Our starting design was a 68-residue minibinder that laid its first two helices against a largely helical surface of its target, a coil-containing protein from Clostridia. Every structure and outcome we will discuss is a computational prediction, and none comes from an assay.

The target sequence: MSRNEIEQKIRDLKTRLSCQESDIGDWKVAKCMEYSTLGLEAPYDFQELHEKRQAVRNEIDALEAELKIAPISEEEIA

The starting binder: PKISKWVFDYFEEAADGKLTEGELLQNLFYLMLFMANAERRGEKEEYKLLKKLYEKHEKAYKEEFEEQ

Here is the predicted structure of the unmutated complex.
Amino acid sequence: MSRNEIEQKIRDLKTRLSCQESDIGDWKVAKCMEYSTLGLEAPYDFQELHEKRQAVRNEIDALEAELKIAPISEEEIA
Amino acid sequence: PKISKWVFDYFEEAADGKLTEGELLQNLFYLMLFMANAERRGEKEEYKLLKKLYEKHEKAYKEEFEEQ
């Protein structure tokens, strides 16, 4: 996988975590937190949400590690 | 209101994982809200636990996303 492909995949995975339209997005975590501040039970299965998000984070970590061992160059677009 | 156990568990596990910038900033925001709430309620031990989690997230943010 080229550096360019790795970087794009990382951006896509980060978008899955941050996007307002994502089933596992930050907005769901925030909503659970907001409900907690009100003393209310979470509106989603938080354990399932957290597990899915952790899997994505682990994949991001693996891809970032791949980038660190690749040759570093701003002009190196595979 | 009393903070649920899953909130503490989440923040502890999240702090050990490599979070995206967005999640780190979001967590810092809610940790500040939970700390202010605990301080208002006089919950000294809850406040201390939340502050430790806040500091872990802040350190992670500085190491991963801040310029030196």
């Amino acid at each position: 996988m080229s550096r360019n492909e790795i970087e794009q995949k990382i951006r896509d995975l980060k978008t899955r975590l941050s996007c307002q339209e994502s089933d596992i997005g930050d907005w769901k975590v925030a909503k659970c937190m907001e409900y907690s501040t009100l003393g209310l039970e979470a509106p989603y299965d938080f354990q399932e949400l957290h597990e899915k998000r952790q899997a994505v984070r682990n994949e991001i970590d693996a891809l970032e590690a791949e980038l660190k061992i690749a040759p570093i160059s701003e002009e190196e677009i595979a | 209101p009393k903070i649920s156990k899953w909130v503490f568990d989440y923040f502890e596990e999240a702090a050990d994982g490599k979070l995206t910038e967005g999640e780190l900033l979001q967590n810092l925001f809610y940790l500040m809200l939970f700390m202010a709430n605990a301080e208002r309620r006089g919950e000294k031990e809850e406040y201390k636990l939340l502050k430790k989690l806040y500091e872990k997230h802040e350190k992670a943010y500085k190491e991963e996303f801040e310029e030196q």

At the centre of the interface sat the target's Met33, surrounded by the binder's aromatic residues Trp6, Tyr10, Phe11, Tyr30 and Phe34. Beside this cluster lay a more polar region, where binder Glu23 formed salt bridges with target Arg53 and Arg57. The binder also made hydrogen bonds from Glu13 to target His50, and from Gln26 to the backbone of target Asp26.

## Mutant 1: Phe34→Leu

Let's begin on the binder's second helix, where Phe34 rested against target Met33, Ser36 and Thr37. Phe34→Leu kept the position hydrophobic and exchanged the ring for a smaller, branched side chain.

The mutation was predicted to be severely damaging, and the binder could no longer be placed reliably on the target. Hydrophobicity alone was apparently insufficient: this patch may need the particular size and flat shape of a phenyl ring.

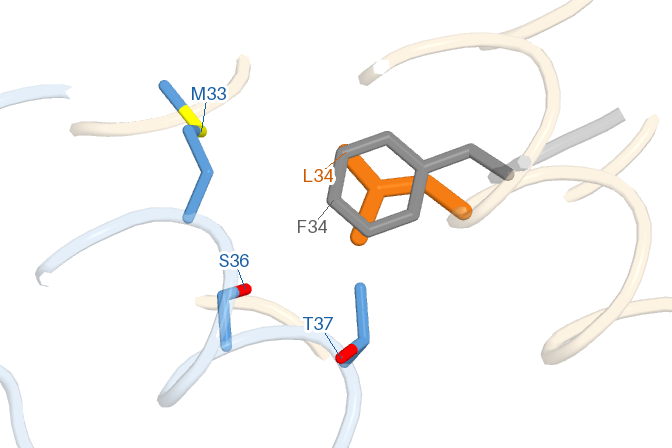
Phe34→Leu, with the old side chain in gray, the new one in orange, and target Met33, Ser36 and Thr37 in blue. Throughout, dashed lines are the polar contacts of just the one model drawn; the text counts only contacts that most of the models share.

## Mutant 2: Glu23→Gln

Binder Glu23, on the same helix, had mixed company: it paired with target Arg53 and Arg57, but also lay near the negatively charged Asp26. Glu23→Gln removed its charge while nearly preserving its shape.

Compared with the starting design, this was predicted to be highly damaging. No dependable binding arrangement emerged, which suggests that well-placed salt bridges to the arginines were worth more than any relief from repulsion.

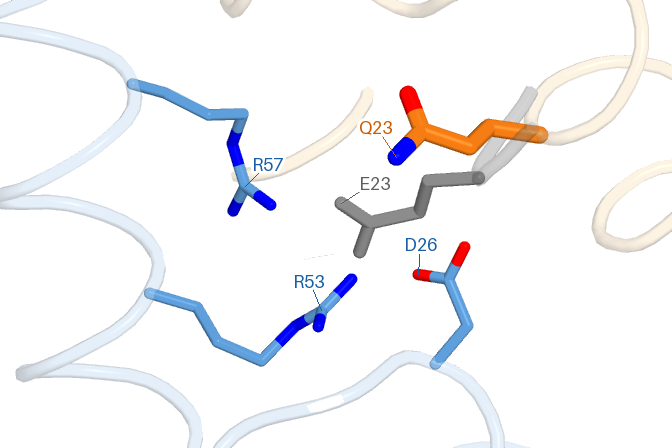
Glu23→Gln beside target Asp26, Arg53 and Arg57.

## Mutant 3: Glu23→Arg and Phe34→Gly

Here the same two binder positions changed together. Glu23→Arg reversed the charge facing target Asp26, Arg53 and Arg57, while Phe34→Gly removed the side chain that covered target Met33, Ser36 and Thr37.

The prediction was again one of severe damage, with no convincing placement of the binder, so the starting design stayed. Charge repulsion, lost packing and glycine's tendency to loosen a helix were all plausible causes, but this pair could not separate them.

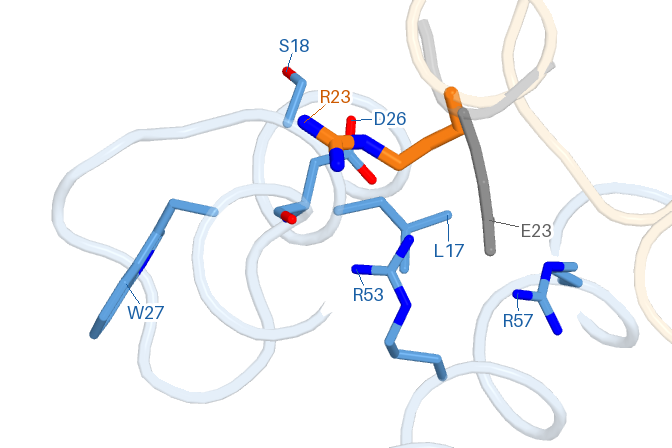
Glu23→Arg laid onto the earlier design's pose, among target residues including Asp26, Trp27, Arg53 and Arg57.

## Mutant 4: Gly17→Thr

Now consider the loop between the binder's first two helices. Gly17 had no lasting contact with the target, and Gly17→Thr gave it a small, branched, polar side chain.

This mutation was predicted to be strongly advantageous, and the mutant became the best design so far. Yet Thr17 only grazed target Gln54 and Arg57, while binder Trp6 lost its contact with target Ser36. Those contacts hardly explain so large a gain. One possibility is that replacing flexible glycine steadied the loop and the helices it joined.

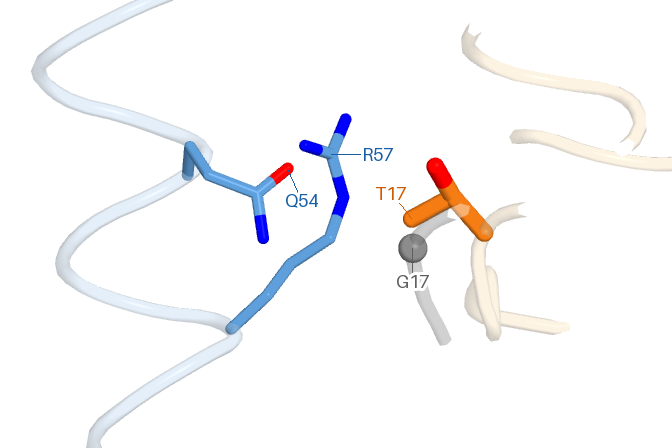
Gly17→Thr near target Gln54 and Arg57.

## Mutant 5: Trp6→Phe

With Thr17 carried forward, Trp6→Phe put a smaller aromatic group on the binder's first helix. The tryptophan had been lying against target Cys32, Met33 and Phe46.

The exchange came out as very damaging in the prediction. Phe6 merely brushed target Phe46 and Gln47, although binder Val7 picked up a contact with Phe46. A single ring probably could not span the hydrophobic surface as far as Cys32 and Met33.

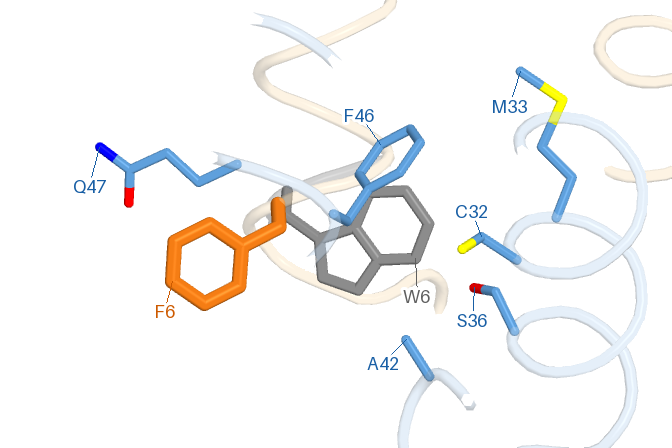
Trp6→Phe with nearby target residues, including Cys32, Met33, Phe46 and Gln47.

## Mutant 6: Tyr30→Phe and Lys56→Arg

Binder Tyr30 leaned on target Ala30 and Met33 and hydrogen-bonded to the backbone of that alanine. Tyr30→Phe removed its hydroxyl. Alongside it came Lys56→Arg, at a position on the binder's third helix that made no consistent contact with the target.

Together they were predicted to be advantageous, and both entered the best design so far. Phe30 gave up the hydrogen bond but touched target Ala30, Met33 and now Glu34, while binder Gln26 stopped packing against target Asp26. Arg56 still had no regular partner on the target. A plain ring may have fitted better without a hydroxyl to accommodate, though neither mutation was tested alone.

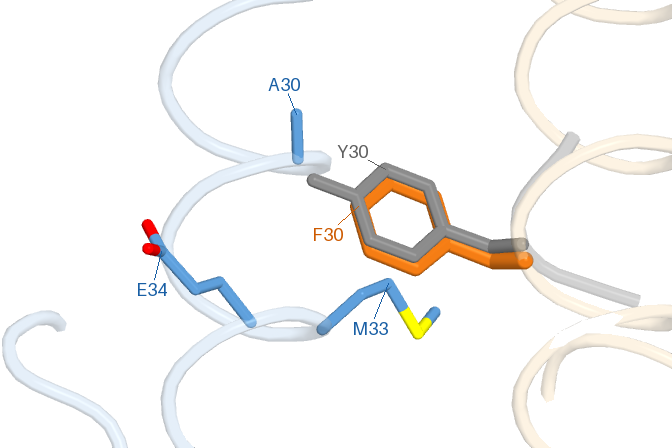
Tyr30→Phe against target Ala30, Met33 and Glu34.

## Mutant 7: Tyr10→Phe and Gln26→Met

What about the binder's Tyr10, which sat against target Met33, Phe46 and His50? Tyr10→Phe was combined with Gln26→Met, replacing a binder glutamine that touched target Ala30 and hydrogen-bonded to the backbone of target Asp26.

Heavy damage was predicted for this pair. Phe10 kept the same neighbours, and Met26 settled against target Asp26, Val29 and Ala30 without the hydrogen bond. Leaving that backbone group without its partner may have been costly, but the missing tyrosine hydroxyl could also have mattered.

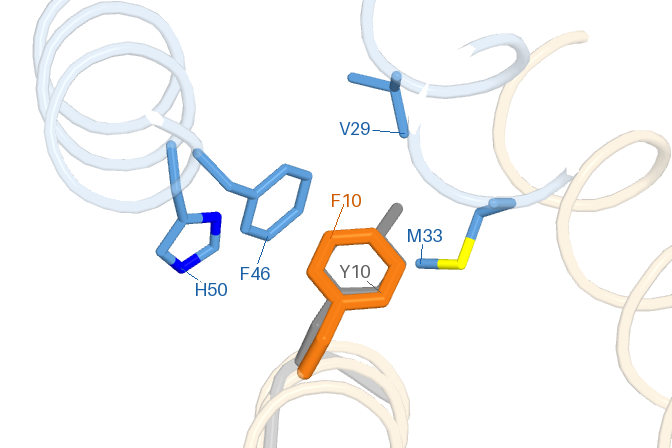
Tyr10→Phe among target Val29, Met33, Phe46 and His50.

## Mutant 8: Glu23→Arg and Gln26→Glu

This mutant rearranged charges along the binder's second helix. Glu23→Arg replaced the partner of target Arg53 and Arg57, and Gln26→Glu put an acid where the amide had met target Ala30 and the Asp26 backbone.

The combination was predicted to be deeply damaging, and it left the binder's position uncertain. Arg23 would presumably have faced positive arginines, while Glu26 would have approached a negative aspartate, having lost glutamine's ability to donate a side-chain hydrogen bond.

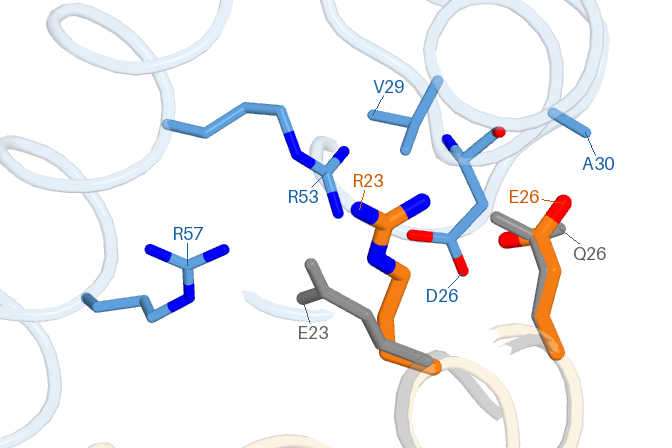
Glu23→Arg and Gln26→Glu overlaid on the earlier design's pose, with target Asp26, Val29, Ala30, Arg53 and Arg57.

## Mutant 9: Glu23→Asp

Glu23→Asp kept the binder's negative charge opposite target Arg53 and Arg57, near Asp26, and shortened the side chain by one carbon.

Even this was predicted to be severely damaging. Asp23 still formed salt bridges with the arginines and still lay near Asp26, so the contacts alone offered no explanation. Perhaps the shorter side chain reached its partners only with poorer geometry, making length important as well as charge.

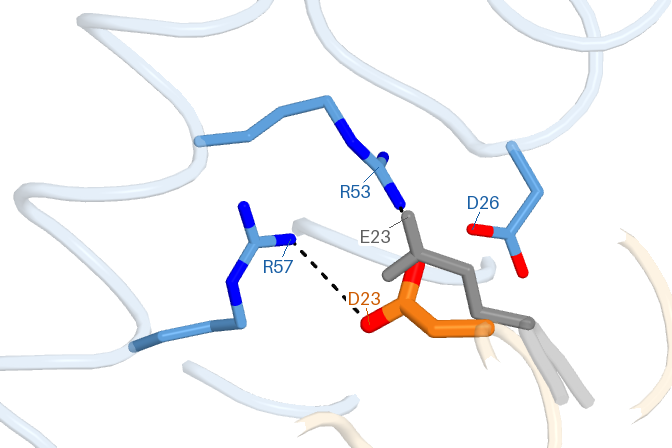
Glu23→Asp facing target Asp26, Arg53 and Arg57.

## Mutant 10: Thr17→Leu

Back in the binder's loop, Thr17 made only glancing contact with target Gln54 and Arg57. Thr17→Leu supplied a larger, nonpolar side chain.

Leucine was predicted to be tolerated, with essentially no change, and the best design so far kept threonine. Leu17 lay more fully against those same residues, to no evident benefit. That fits the idea that the earlier gain came from restraining the loop.

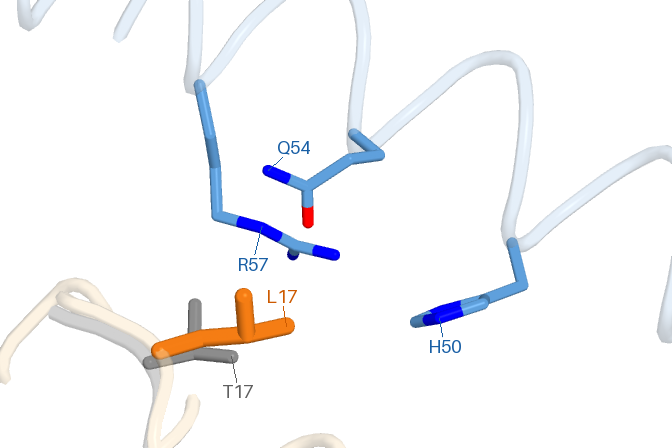
Thr17→Leu alongside target His50, Gln54 and Arg57.

## Mutant 11: Tyr10→Phe and Phe34→Tyr

Here one binder ring lost a hydroxyl and another gained one. Tyr10→Phe altered the ring against target Met33, Phe46 and His50, and Phe34→Tyr altered the ring against target Met33, Ser36 and Thr37.

In the prediction, the pair was highly damaging. Phe10 retained its contacts and added target Val29. Tyr34 hydrogen-bonded to the Met33 backbone, but of its former packing partners it kept only Thr37. The new hydroxyl may have drawn that ring out of position. Notice, though, that Tyr10→Phe had now appeared in two damaging pairs, so we cannot clear it.

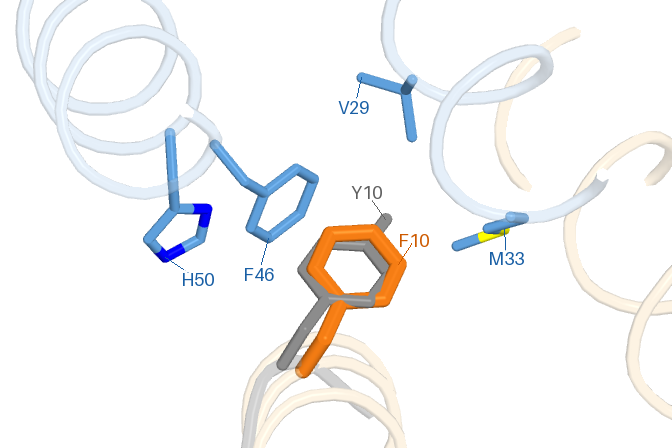
Tyr10→Phe in this double mutant, with target Val29, Met33, Phe46 and His50.

## Mutant 12: Asn37→Arg

Farther along the binder's second helix, Asn37 just reached target Thr37. Asn37→Arg introduced a long, positively charged side chain there.

The predicted effect was neutral: the mutation was tolerated but not kept. Arg37 formed a hydrogen bond to the backbone of Thr37. At the rim of an interface, where water competes for such partners, an extra bond probably earns little.

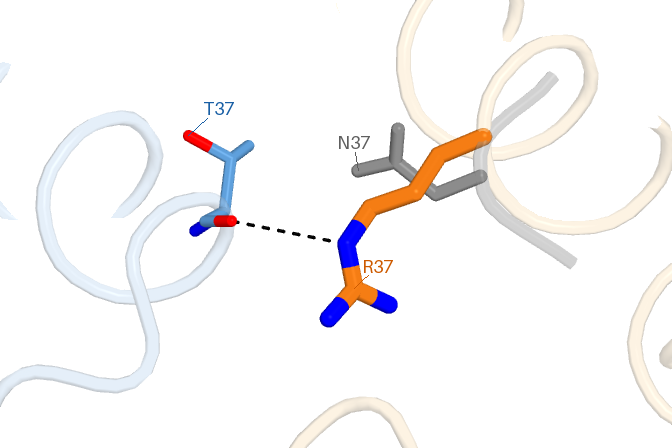
Asn37→Arg next to target Thr37.

## Mutant 13: Thr20→Leu

Thr20, another residue in the binder's loop, was in light contact with target Leu17. Thr20→Leu made it longer and more hydrophobic.

This change was predicted to be advantageous, and it joined the best design so far. Leu20 nestled against target Lys14 and Leu17. The likely reason is that the target's leucine and the hydrocarbon stem of its lysine offered a greasy patch that threonine had covered poorly.

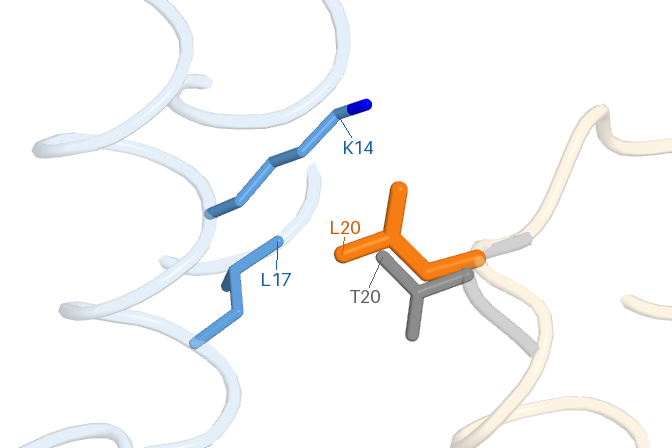
Thr20→Leu beside target Lys14 and Leu17.

## Mutant 14: Asn37→Arg with Leu20 present

A mutation's effect can depend on its background. With Leu20 in place, binder Asn37 still only skimmed target Thr37, and Asn37→Arg came up again.

It was predicted to be tolerated, leaving matters about level, so asparagine stayed. Arg37 now packed against Thr37 as well as bonding to its backbone, but binder Pro1 lost contact with target Leu38 and Gly39. These changes may have offset each other, or may simply have mattered little.

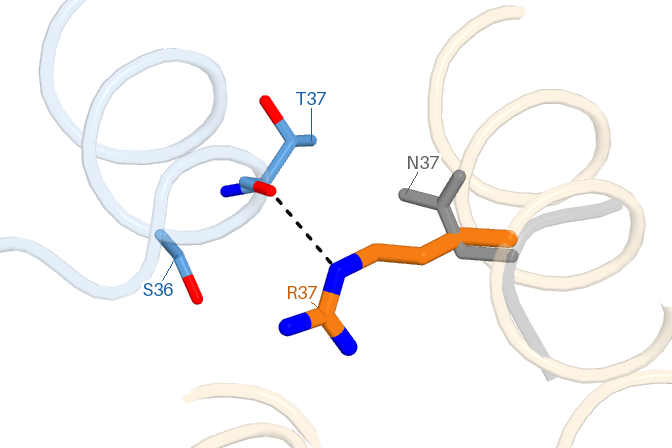
Asn37→Arg near target Ser36 and Thr37.

## Mutant 15: Glu23→Arg

Until now, Glu23→Arg had always come with another mutation. Here it stood alone, replacing the binder glutamate that bridged target Arg53 and Arg57 close to Asp26.

By itself it was predicted to be very damaging, and no trustworthy complex was obtained. Any attraction to Asp26 apparently could not make up for the lost salt bridges and a positive charge facing the arginines.

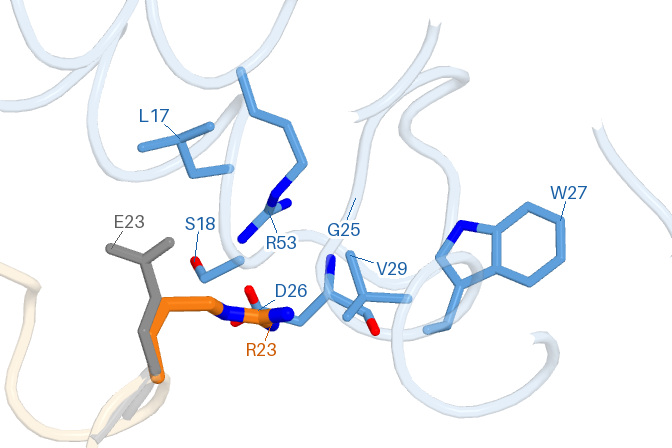
Glu23→Arg superimposed on the earlier design's pose, near target residues including Asp26, Trp27 and Arg53.

## Mutant 16: Glu23→Leu

Glu23→Leu placed a nonpolar side chain where the binder's glutamate had sat among target Asp26, Arg53 and Arg57.

The mutation was predicted to be severely damaging, with no well-defined way for the binder to dock. Leucine could not pair with the arginines, and it may also have shielded their charges from water.

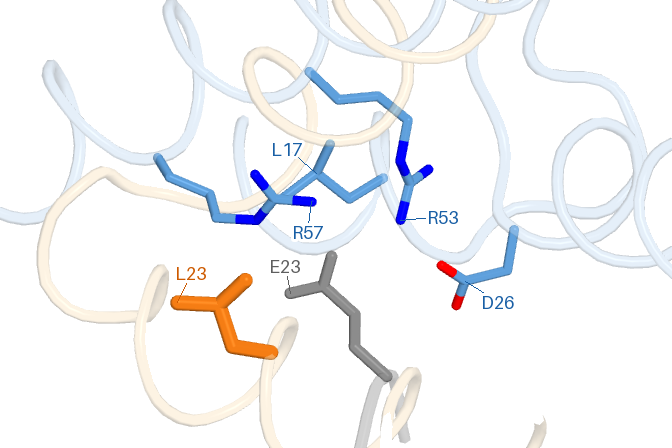
Glu23→Leu laid onto the earlier design's pose, with target Leu17, Asp26, Arg53 and Arg57.

## What the predictions favored

The best design overall was mutant 13, carrying Gly17→Thr, Thr20→Leu, Tyr30→Phe and Lys56→Arg. It was predicted to be far better than the start, and its confidently modelled interface also included a salt bridge from binder Lys18 to target Glu64.

Its sequence: PKISKWVFDYFEEAADTKLLEGELLQNLFFLMLFMANAERRGEKEEYKLLKKLYERHEKAYKEEFEEQ

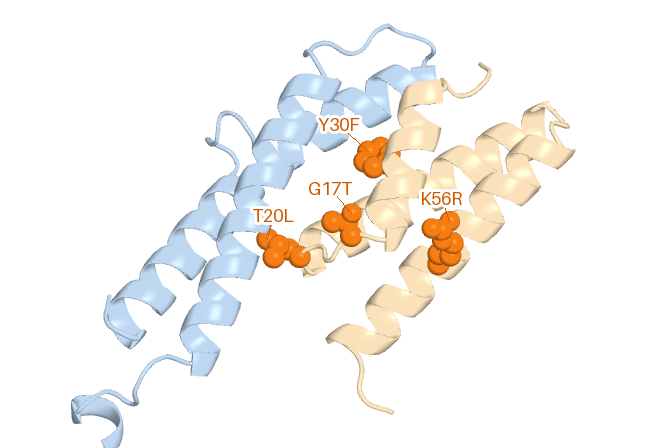
The whole final complex, with the target in pale blue, the binder in pale orange, and side chains that differ from the start as orange spheres.

So what did this target want? First, the predictions favored aromatic cover around its Met33, supplied by binder Trp6, Tyr10, Phe11, Phe30 and Phe34. Smaller side chains at positions 6 and 34 were strongly disfavored, while the evidence for Phe30, and for keeping Tyr10 and the hydrogen-bonding Gln26, came only from paired mutations.

Second, they favored glutamate at binder position 23, facing target Arg53 and Arg57. In the binder's loop, they preferred threonine or leucine to glycine at position 17, and a hydrophobic leucine at position 20 against target Lys14 and Leu17.

An added hydrogen bond from binder position 37 brought no predicted gain. The changes to avoid, on these predictions, were shrinking the aromatic side chains at 6 and 34, and neutralizing, reversing or even shortening the acid at 23.